Nanobody replacements against a group-specific protein from Bacillales

The target, a group-specific protein from Bacillales: MGNIYSAQNIAAYFIYELNEQRVFINSEALQHLLAKVEMDWKSRFGHSAFSENVSSLTTSKYAVKEVYEAYKECGECHLQIPAKEWHLEYGKFQLVHRPYGVPAFTADEQMLINNIIAKYREVILKKVS

The starting binder, a nanobody of 123 residues: QVQLVESGGGLVQPGGSLRLSCAASGRLFSLFAMNWVRQPPGKGLEWVSGINGDGTETVYADSVEGRFTIIRDNDKKMVYLQMTSLKTEDTAVYYCAKDTQPNGRLTGRFDSEGQGTQVTVSS

A model of the two together, with the target as the first chain:
């Protein structure tokens, strides 16, 4: 069936997961990963995974503009933590600035994401060896 | 792409009223709860009010409850903040902010702020 998520949360998943695996990821790589999600999600589930509009990397420098804007200042640097959003803390009614959280993927969704990560990791390991 | 444009601010005397507007663009507007936040002079952001995706649930900060009303019109992709009984402490730049989760619920997480609109309450 495939759920719809914010691209910021899917991006956060890639950043956390690839850092856990000690695999390089920068802003450009993040956009390519998101583009692959768009392609595979549409193929598997018949619709976009993203609540945001998606552009083609053949005609645009980003797949998801909101994610591009969040990470463009890092340039070619490795992304260690996700971009931040505002959180309202219950009981205090105060805003706190925290990294984007990760989605709760279903099993089918997680398998799709895992396959994308595996292929990306394969490419990165070739460049290092 | 969701863009948020705030308007309707101005100079008003204490006890006065103003209605702020937030125009959204892009698709799936009704999947997102919407919020008003404000930044008083020299202070950090404060949350003011929120409304869920279909408009059936509204919540307010204690400081504005009973004086402010949040309204949304999903057909026009608009959010409003009707302010009454304004006080000098309501002086701030007001921003509308989109909840980041596409589930229609007020989750307390925000992004996609616009330029804001200035409200000044002064005698």
């Amino acid at each position: 069936m495939g759920n719809i998520y914010s691209a910021q949360n899917i991006a956060a998943y890639f950043i956390y997961e690839l850092n856990e695996q000690r695999v390089f990821i920068n802003s450009e790589a993040l956009q390519h990963l998101l583009a692959k999600v768009e392609m595979d999600w549409k193929s598997r589930f018949g619709h976009s995974a993203f609540s945001e509009n998606v552009s083609s990397l053949t005609t645009s420098k980003y797949a998801v503009k909101e994610v591009y804007e969040a990470y463009k200042e890092c340039g070619e640097c490795h992304l260690q933590i996700p971009a931040k959003e505002w959180h309202l803390e219950y009981g205090k009614f105060q805003l706190v600035h925290r990294p984007y959280g990760v989605p709760a993927f279903t099993a089918d969704e997680q398998m799709l994401i895992n396959n994308i990560i595996a292929k990306y990791r394969e490419v990165i390991l070739k460049k290092v060896s | 792409q969701v863009q948020l444009v705030e308007s309707g601010g101005g100079l008003v005397q204490p006890g006065g009223s103003l209605r702020l507007s937030c125009a959204a663009s892009g698709r799936l507007f009704s999947l997102f709860a919407m919020n008003w936040v404000r930044q008083p002079p020299g202070k950090g952001l404060e949350w003011v009010s929120g409304i869920n995706g279909d408009g059936t649930e509204t919540v307010y900060a204690d400081s504005v409850e009973g004086r402010f009303t949040i309204i949304r019109d999903n057909d026009k992709k608009m959010v409003y903040l009707q302010m009454t009984s304004l006080k000098t402490e309501d002086t701030a730049v007001y921003y509308c902010a989109k909840d980041t989760q596409p589930n229609g619920r007020l989750t307390g997480r925000f992004d996609s702020e616009g330029q804001g609109t200035q409200v000044t309450v002064s005698s």

The site on the target includes loop residues such as Ile4, Ser51 and Tyr100, helix residues such as Asn9 and Glu66, and strand residues such as Glu85, Trp86, Leu88, Phe93 and Leu95. All structures and binding outcomes here are computed, not measured. Numbering is sequential along each chain and follows no antibody scheme.

Q: The starting design has no reliable pose from which to read contacts. With Gly26Thr and Phe110Met, would it be predicted to hold the target more firmly?

A: Yes, more firmly, and this variant becomes the working design. Met110 packs against target Trp86 and Leu95 and forms a backbone-to-backbone hydrogen bond with Trp86, while Thr26 makes no steady contact. Flexible methionine may suit this hydrophobic patch, but neither replacement is tested alone.

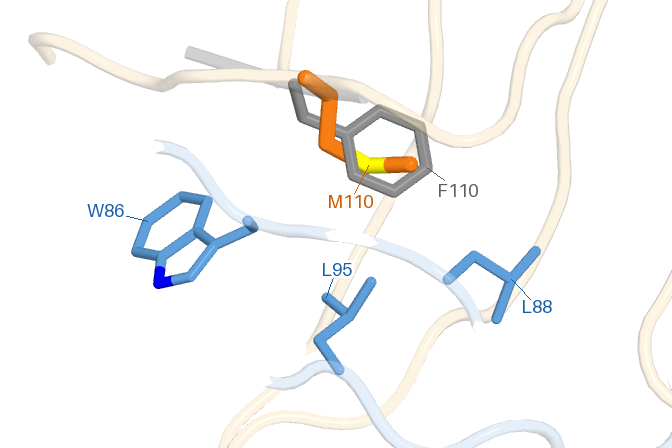
Phe110Met beside target Trp86, Leu88 and Leu95, with the old side chain gray, the new one orange and target residues blue. Only one of the repeated predictions is pictured each time, with dashes for its possible hydrogen bonds; the text follows the consensus of the predictions, so the two can differ.

Q: Binder Glu57 has no steady contact, and Met110 lies against target Trp86 and Leu95. Should I expect Glu57Thr with Met110Phe to boost binding?

A: No, expect a decline. Phe110 keeps the same partners, but binder Leu45 and Trp47 lose their backbone hydrogen bonds to target Leu95 and Phe93, and binder Ala61 leaves Phe93. The rigid ring may displace the neighboring framework, though Glu57Thr could contribute.

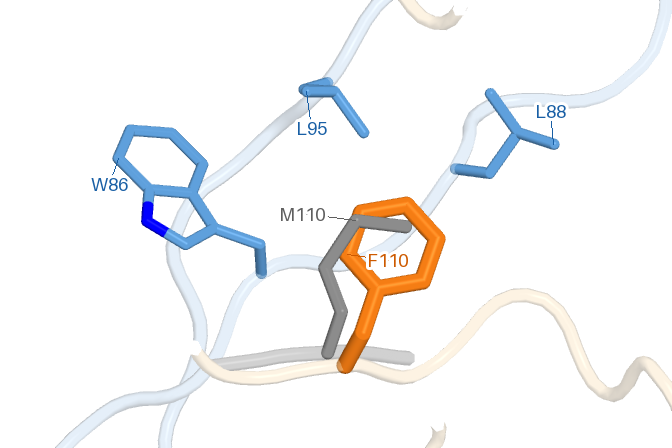
Met110Phe beside target Trp86, Leu88 and Leu95.

Q: Binder Thr107 makes no consistent contact with the target. Could Thr107Phe weaken the predicted interaction?

A: Yes, it likely weakens it greatly, and no reliable pose remains. Contacts do not explain this, although a bulky ring might alter the shape of the binder's loop.

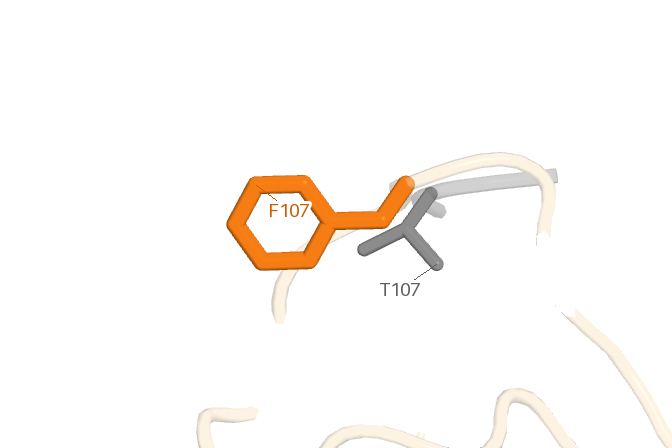
Thr107Phe, with no target residue near enough to draw.

Q: Binder Gly108 shares a backbone hydrogen bond with target Leu88. Is Gly108Ser worth making?

A: Probably not; binding is predicted to fall. The variant has no dependable pose. Glycine allows backbone angles and close approaches that other residues resist, and this bond may need that freedom.

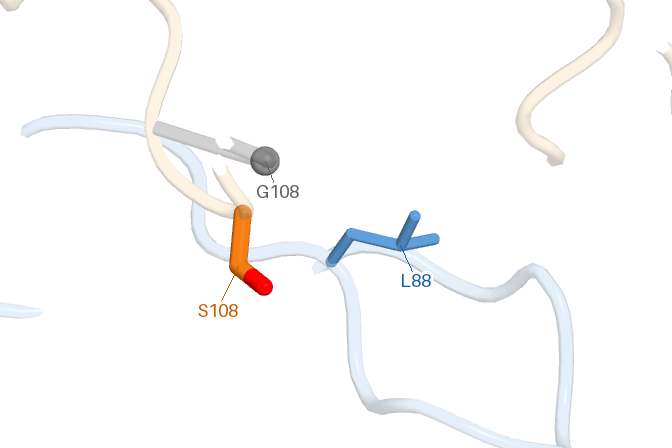
Gly108Ser beside target Leu88.

Q: Binder Leu28 grazes target Ser51, and Pro102 rests against target Tyr5 and Ser51. Would Leu28Met with Pro102Ser give a stronger or weaker predicted binder?

A: Stronger in the model, and both are carried forward. Met28 packs against target Ile4, and Ser102 hydrogen-bonds to the Ile4 backbone. Binder Leu31 also reaches Ile4, and binder Arg27 gains packing and a backbone hydrogen bond with target Ser51. These gains seem to outweigh the hydrogen bonds lost from binder Gln3 to target Glu66 and from binder Gln101 to target Asn9, though the credit cannot be divided between the replacements.

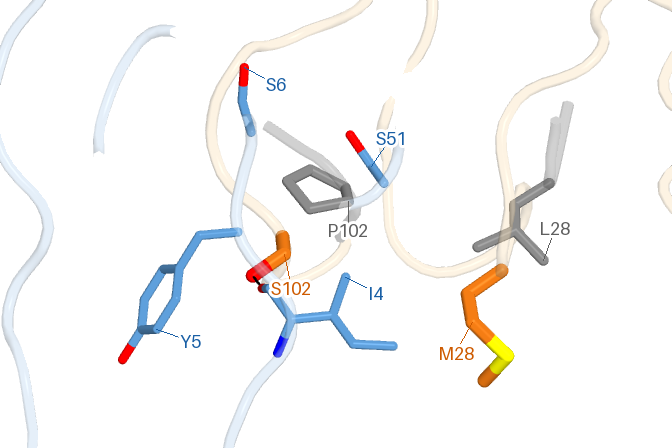
Pro102Ser and Leu28Met near target Ile4, Tyr5, Ser6 and Ser51.

Q: Binder Thr100 hydrogen-bonds to target Glu85 and packs against target Tyr100, while Gly108 pairs with the backbone of target Leu88. Is the predicted effect of Thr100Lys with Gly108Leu enhancing, neutral or detrimental?

A: Strongly detrimental, with no trustworthy pose predicted. Lysine might seem a match for glutamate, but both replacements add bulk where there may be little room.

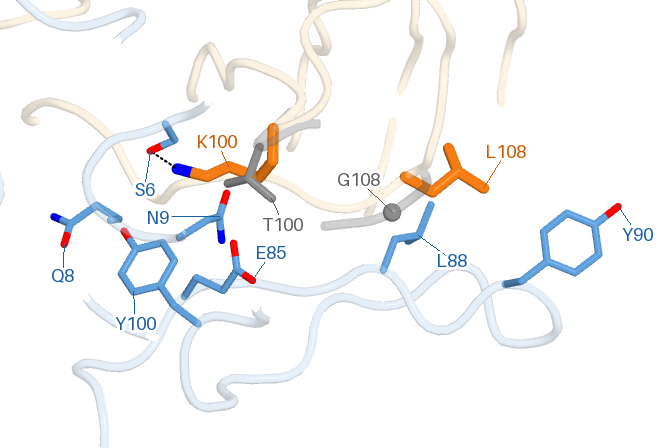
Thr100Lys and Gly108Leu among target residues including Glu85, Leu88 and Tyr100.

Q: Binder Asp111 both hydrogen-bonds to and packs against target Tyr100. With Asp111Thr, would the modelled binder hold on more firmly?

A: No, it is predicted to hold far less firmly, and its placement becomes uncertain. Threonine can form hydrogen bonds, but it is uncharged and branches near the backbone, so either charge or shape may matter.

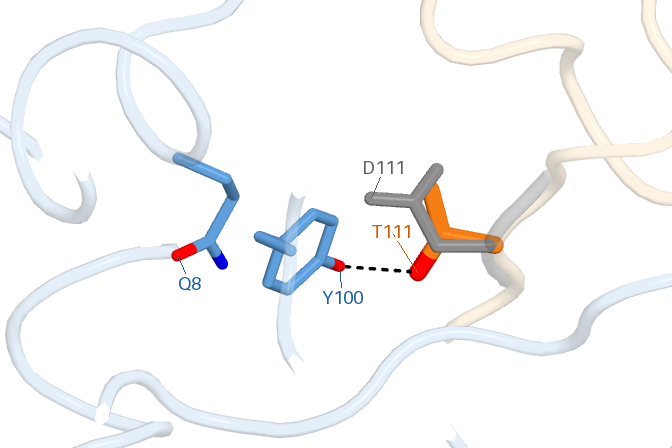
Asp111Thr beside target Gln8 and Tyr100.

Q: Binder Met110 sits against target Trp86 and Leu95, its backbone bonded to that of Trp86. Should I expect Met110Leu to boost binding?

A: No, expect a steep decline, with no reliable pose. Hydrophobicity alone is evidently insufficient. Unbranched methionine may fit where branched leucine, and perhaps phenylalanine, fit less well.

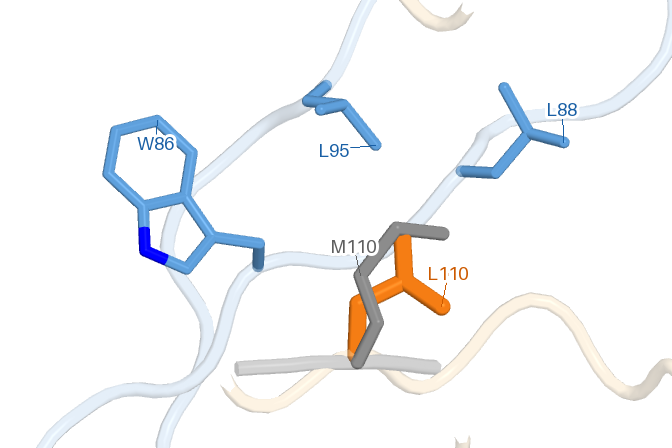
Met110Leu beside target Trp86, Leu88 and Leu95.

Q: Binder Thr26 brushes target Ser51, and Asp111 hydrogen-bonds to target Tyr100. Could Thr26Asn with Asp111Ile weaken the predicted interaction?

A: Yes, a large loss is predicted, and the binder finds no settled position. Isoleucine's side chain cannot supply the hydrogen bond, though this pair alone cannot show which replacement is responsible.

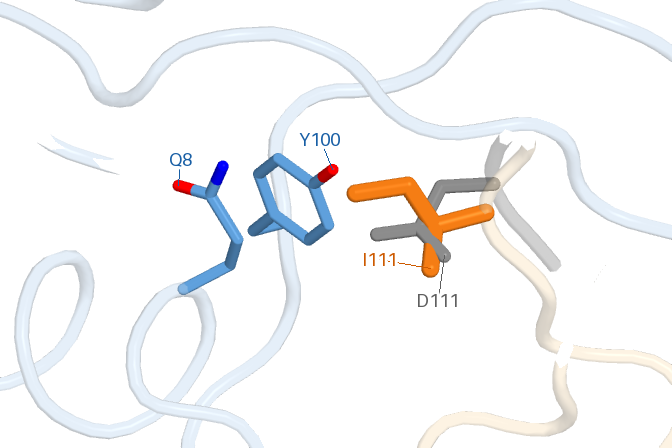
Asp111Ile beside target Gln8 and Tyr100.

Q: Is Asp111Ile worth making alone, changing the binder's contact with target Tyr100 while keeping Thr26?

A: Probably not; binding is predicted to fall sharply, again without a credible pose. Asp111Ile is therefore enough to do the damage, plausibly by putting a nonpolar group at a polar contact. The effect of Thr26Asn remains unknown.

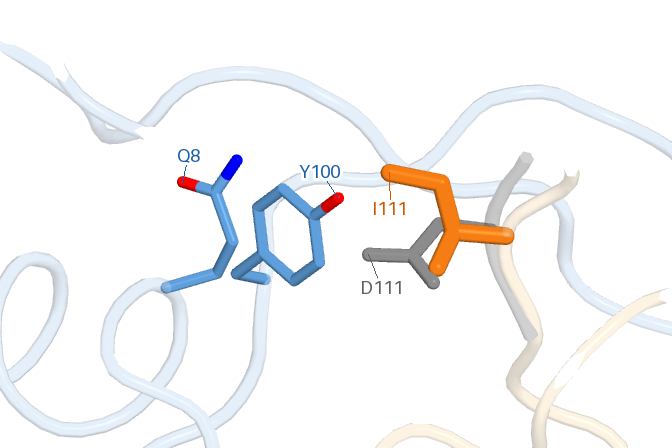
Asp111Ile near target Gln8 and Tyr100.

Q: Asp111Gly removes the binder side chain that bonds to and leans on target Tyr100. Would you predict a stronger or weaker binder?

A: Much weaker, with no dependable pose predicted. Glycine adds no bulk, so crowding alone cannot explain the losses here. Aspartate itself appears to contribute something.

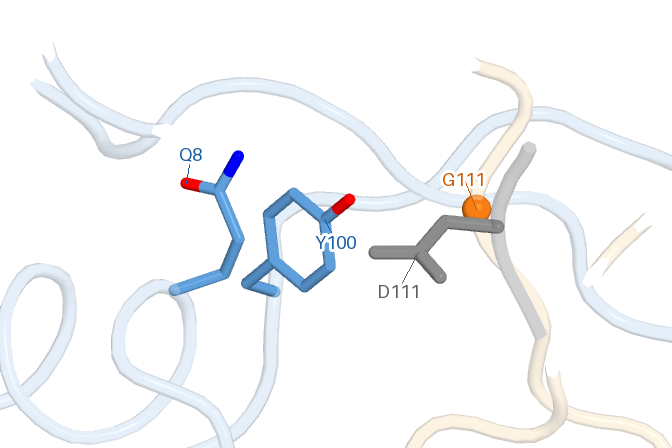
Asp111Gly beside target Gln8 and Tyr100.

Q: Binder Phe32 packs against target Ser51, and Asp111 engages target Tyr100. Is Phe32Ser with Asp111Asn enhancing, neutral or detrimental for computed affinity?

A: Strongly detrimental in the prediction. Asn111 keeps the hydrogen bond to Tyr100 but loses the packing, and Ser32 has no steady contact. Binder Arg27 stops packing against target Ser51, and binder Ser102 trades its bond to target Ile4 for contact with Tyr5. Binder Gln3 gains a bond and packing with target Glu66. A hydrogen bond at position 111 may be insufficient without the charge, but losing the Phe32 ring could also explain the result.

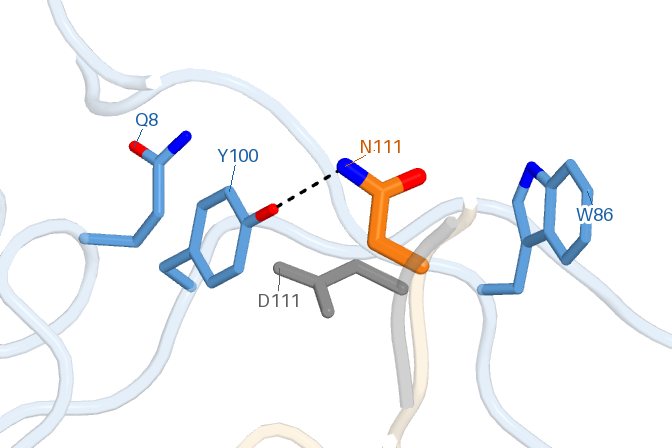
Asp111Asn beside target Gln8, Trp86 and Tyr100.

Q: Binder Asn103 has no lasting contact with the target. With Asn103Thr, would the modelled binder hold on more firmly?

A: Yes, a firmer hold is predicted, and Thr103 joins the working design. It makes no steady contact either, and binder Leu31 loses its packing against target Ile4, so the contacts do not explain the gain.

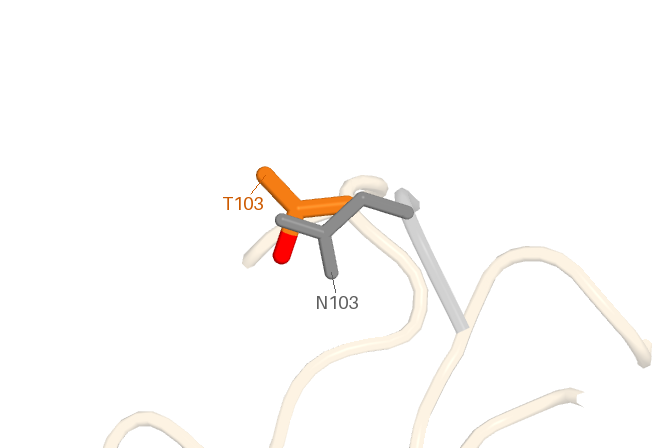
Asn103Thr, with no target residue near enough to draw.

Q: Binder Thr26 only skims target Ser51. Should I expect Thr26Ser to boost binding?

A: No, expect essentially no change, and the working design keeps Thr26. Serine skims Ser51 too, suggesting that threonine's methyl group matters little. Binder Arg109 gains a hydrogen bond to the backbone of target Pro99 without evident benefit.

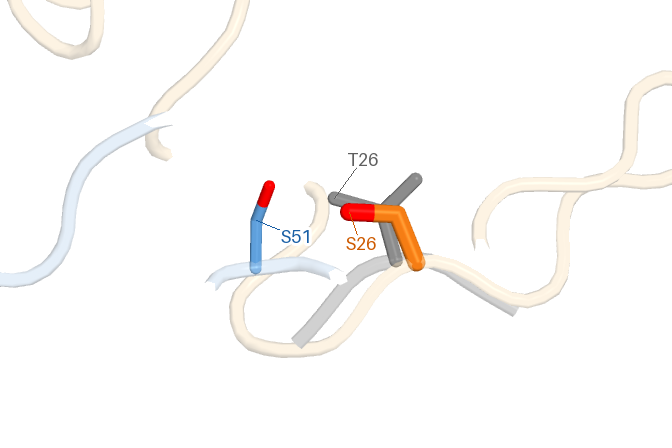
Thr26Ser beside target Ser51.

Q: Binder Thr100 bonds to target Glu85, Asp111 bonds to target Tyr100, and both pack against that tyrosine. Could Thr100Tyr with Asp111Gln weaken the predicted interaction?

A: Yes, it likely weakens it severely, leaving no reliable pose. Both new side chains are longer and may overshoot their polar partners, though their effects cannot be separated.

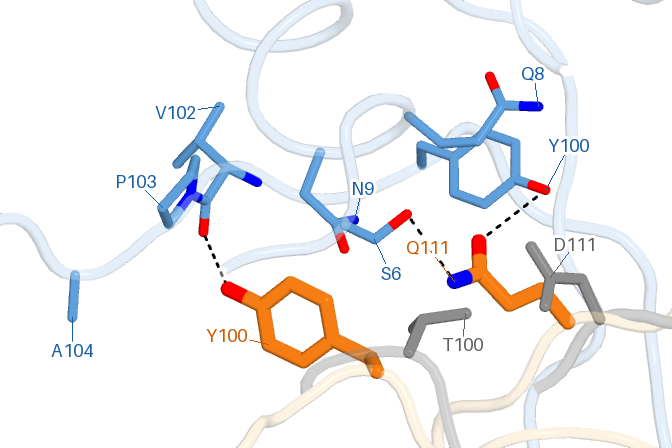
Thr100Tyr and Asp111Gln among target residues including Ser6, Gln8, Asn9 and Tyr100.

Q: Binder Thr100 touches target Glu85 and Tyr100, while Ser112 rests on target Trp86. Is Thr100Gln with Ser112Val worth making?

A: Probably not; a large drop in binding is predicted, and the pose is uncertain even with Asp111 intact. Small hydroxyl-bearing residues may fit these positions better, but either replacement could be responsible.

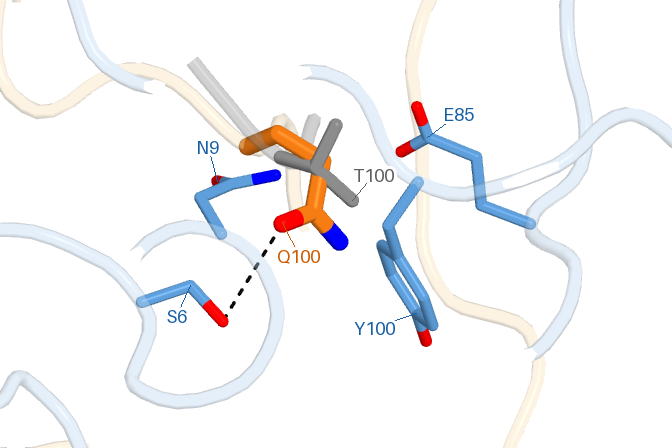
Thr100Gln beside target Ser6, Asn9, Glu85 and Tyr100.

Q: Binder Met28 packs against target Ile4. If Met28Gly were made, would you predict a stronger or weaker binder?

A: Much stronger in the model, and this variant becomes the working design. Gly28 hardly reaches Ile4, but binder Arg27 now packs against target Ile4 and Ser48, and binder Leu31 returns to Ile4. Removing the side chain may give these neighbors room, or the loop enough flexibility, to settle against the target.

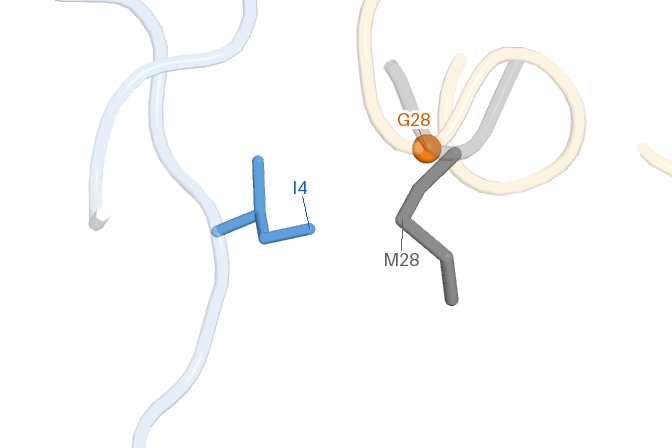
Met28Gly beside target Ile4.

Q: Binder Gly108 and Met110 form backbone hydrogen bonds with target Leu88 and Trp86, and Met110 packs against Trp86 and Leu95. Is the predicted effect of Gly108Thr with Met110Ser enhancing, neutral or detrimental?

A: Strongly detrimental, with no credible pose predicted. Threonine may strain the backbone pairing, while serine gives up hydrophobic surface. Both ideas fit the earlier variants, though neither is isolated here.

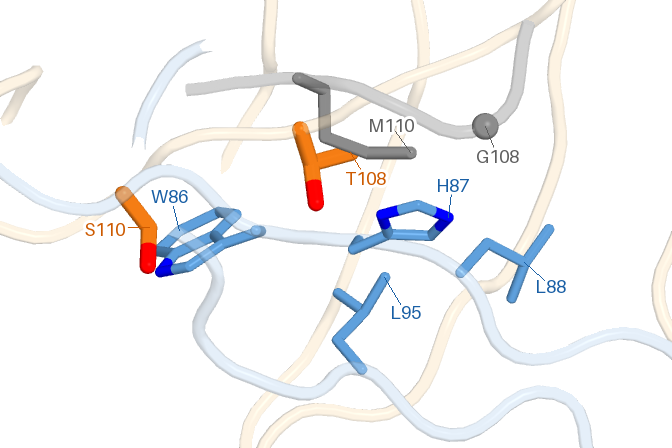
Gly108Thr and Met110Ser laid onto the earlier design's pose, beside target Trp86, His87, Leu88 and Leu95.

The best design overall carries Gly26Thr, Leu28Gly, Pro102Ser, Asn103Thr and Phe110Met. It is predicted to bind far better than the start, with a confidently modelled interface.

Its sequence: QVQLVESGGGLVQPGGSLRLSCAASTRGFSLFAMNWVRQPPGKGLEWVSGINGDGTETVYADSVEGRFTIIRDNDKKMVYLQMTSLKTEDTAVYYCAKDTQSTGRLTGRMDSEGQGTQVTVSS

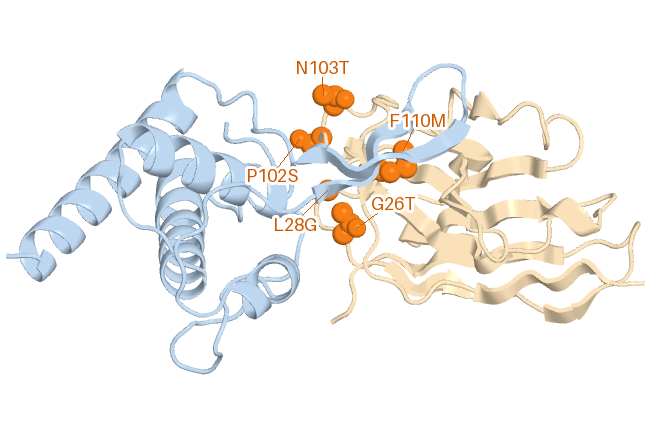
The whole final complex, with the target pale blue, the binder pale orange and side chains that differ from the start as orange spheres.

The predictions favor a binder that covers the target's hydrophobic strand residues and pairs with their backbone. Binder Leu45, Trp47, Gly108 and Met110 form backbone hydrogen bonds with target Leu95, Phe93, Leu88 and Trp86, respectively. Binder Val37, Leu45, Tyr95, Ala97 and Ser112 add packing around Trp86. Among the residues tried, the preferences are flexible, nonpolar methionine at binder position 110 and glycine at 108.

Beside that patch, they favor compact polar residues: binder Thr100 against target Glu85 and Tyr100, and binder Asp111 against the same tyrosine. Binder Arg109, never replaced, adds a salt bridge to Glu85. At the target's loops, they favor glycine at binder position 28, with binder Arg27 hydrogen-bonding to target Ser48 and the backbone of Phe50, Ser51 and Glu52, and binder Leu31, Phe32 and Ser102 meeting target Ile4. Threonine is preferred to asparagine at binder position 103 for reasons the contacts do not reveal.

In the binder, the predictions argue against replacing Asp111, adding a side chain at 108, or placing leucine at 110 or phenylalanine at 107. Larger residues at 100 and loss of the ring at 32 also look unfavorable, though that evidence comes only from paired replacements.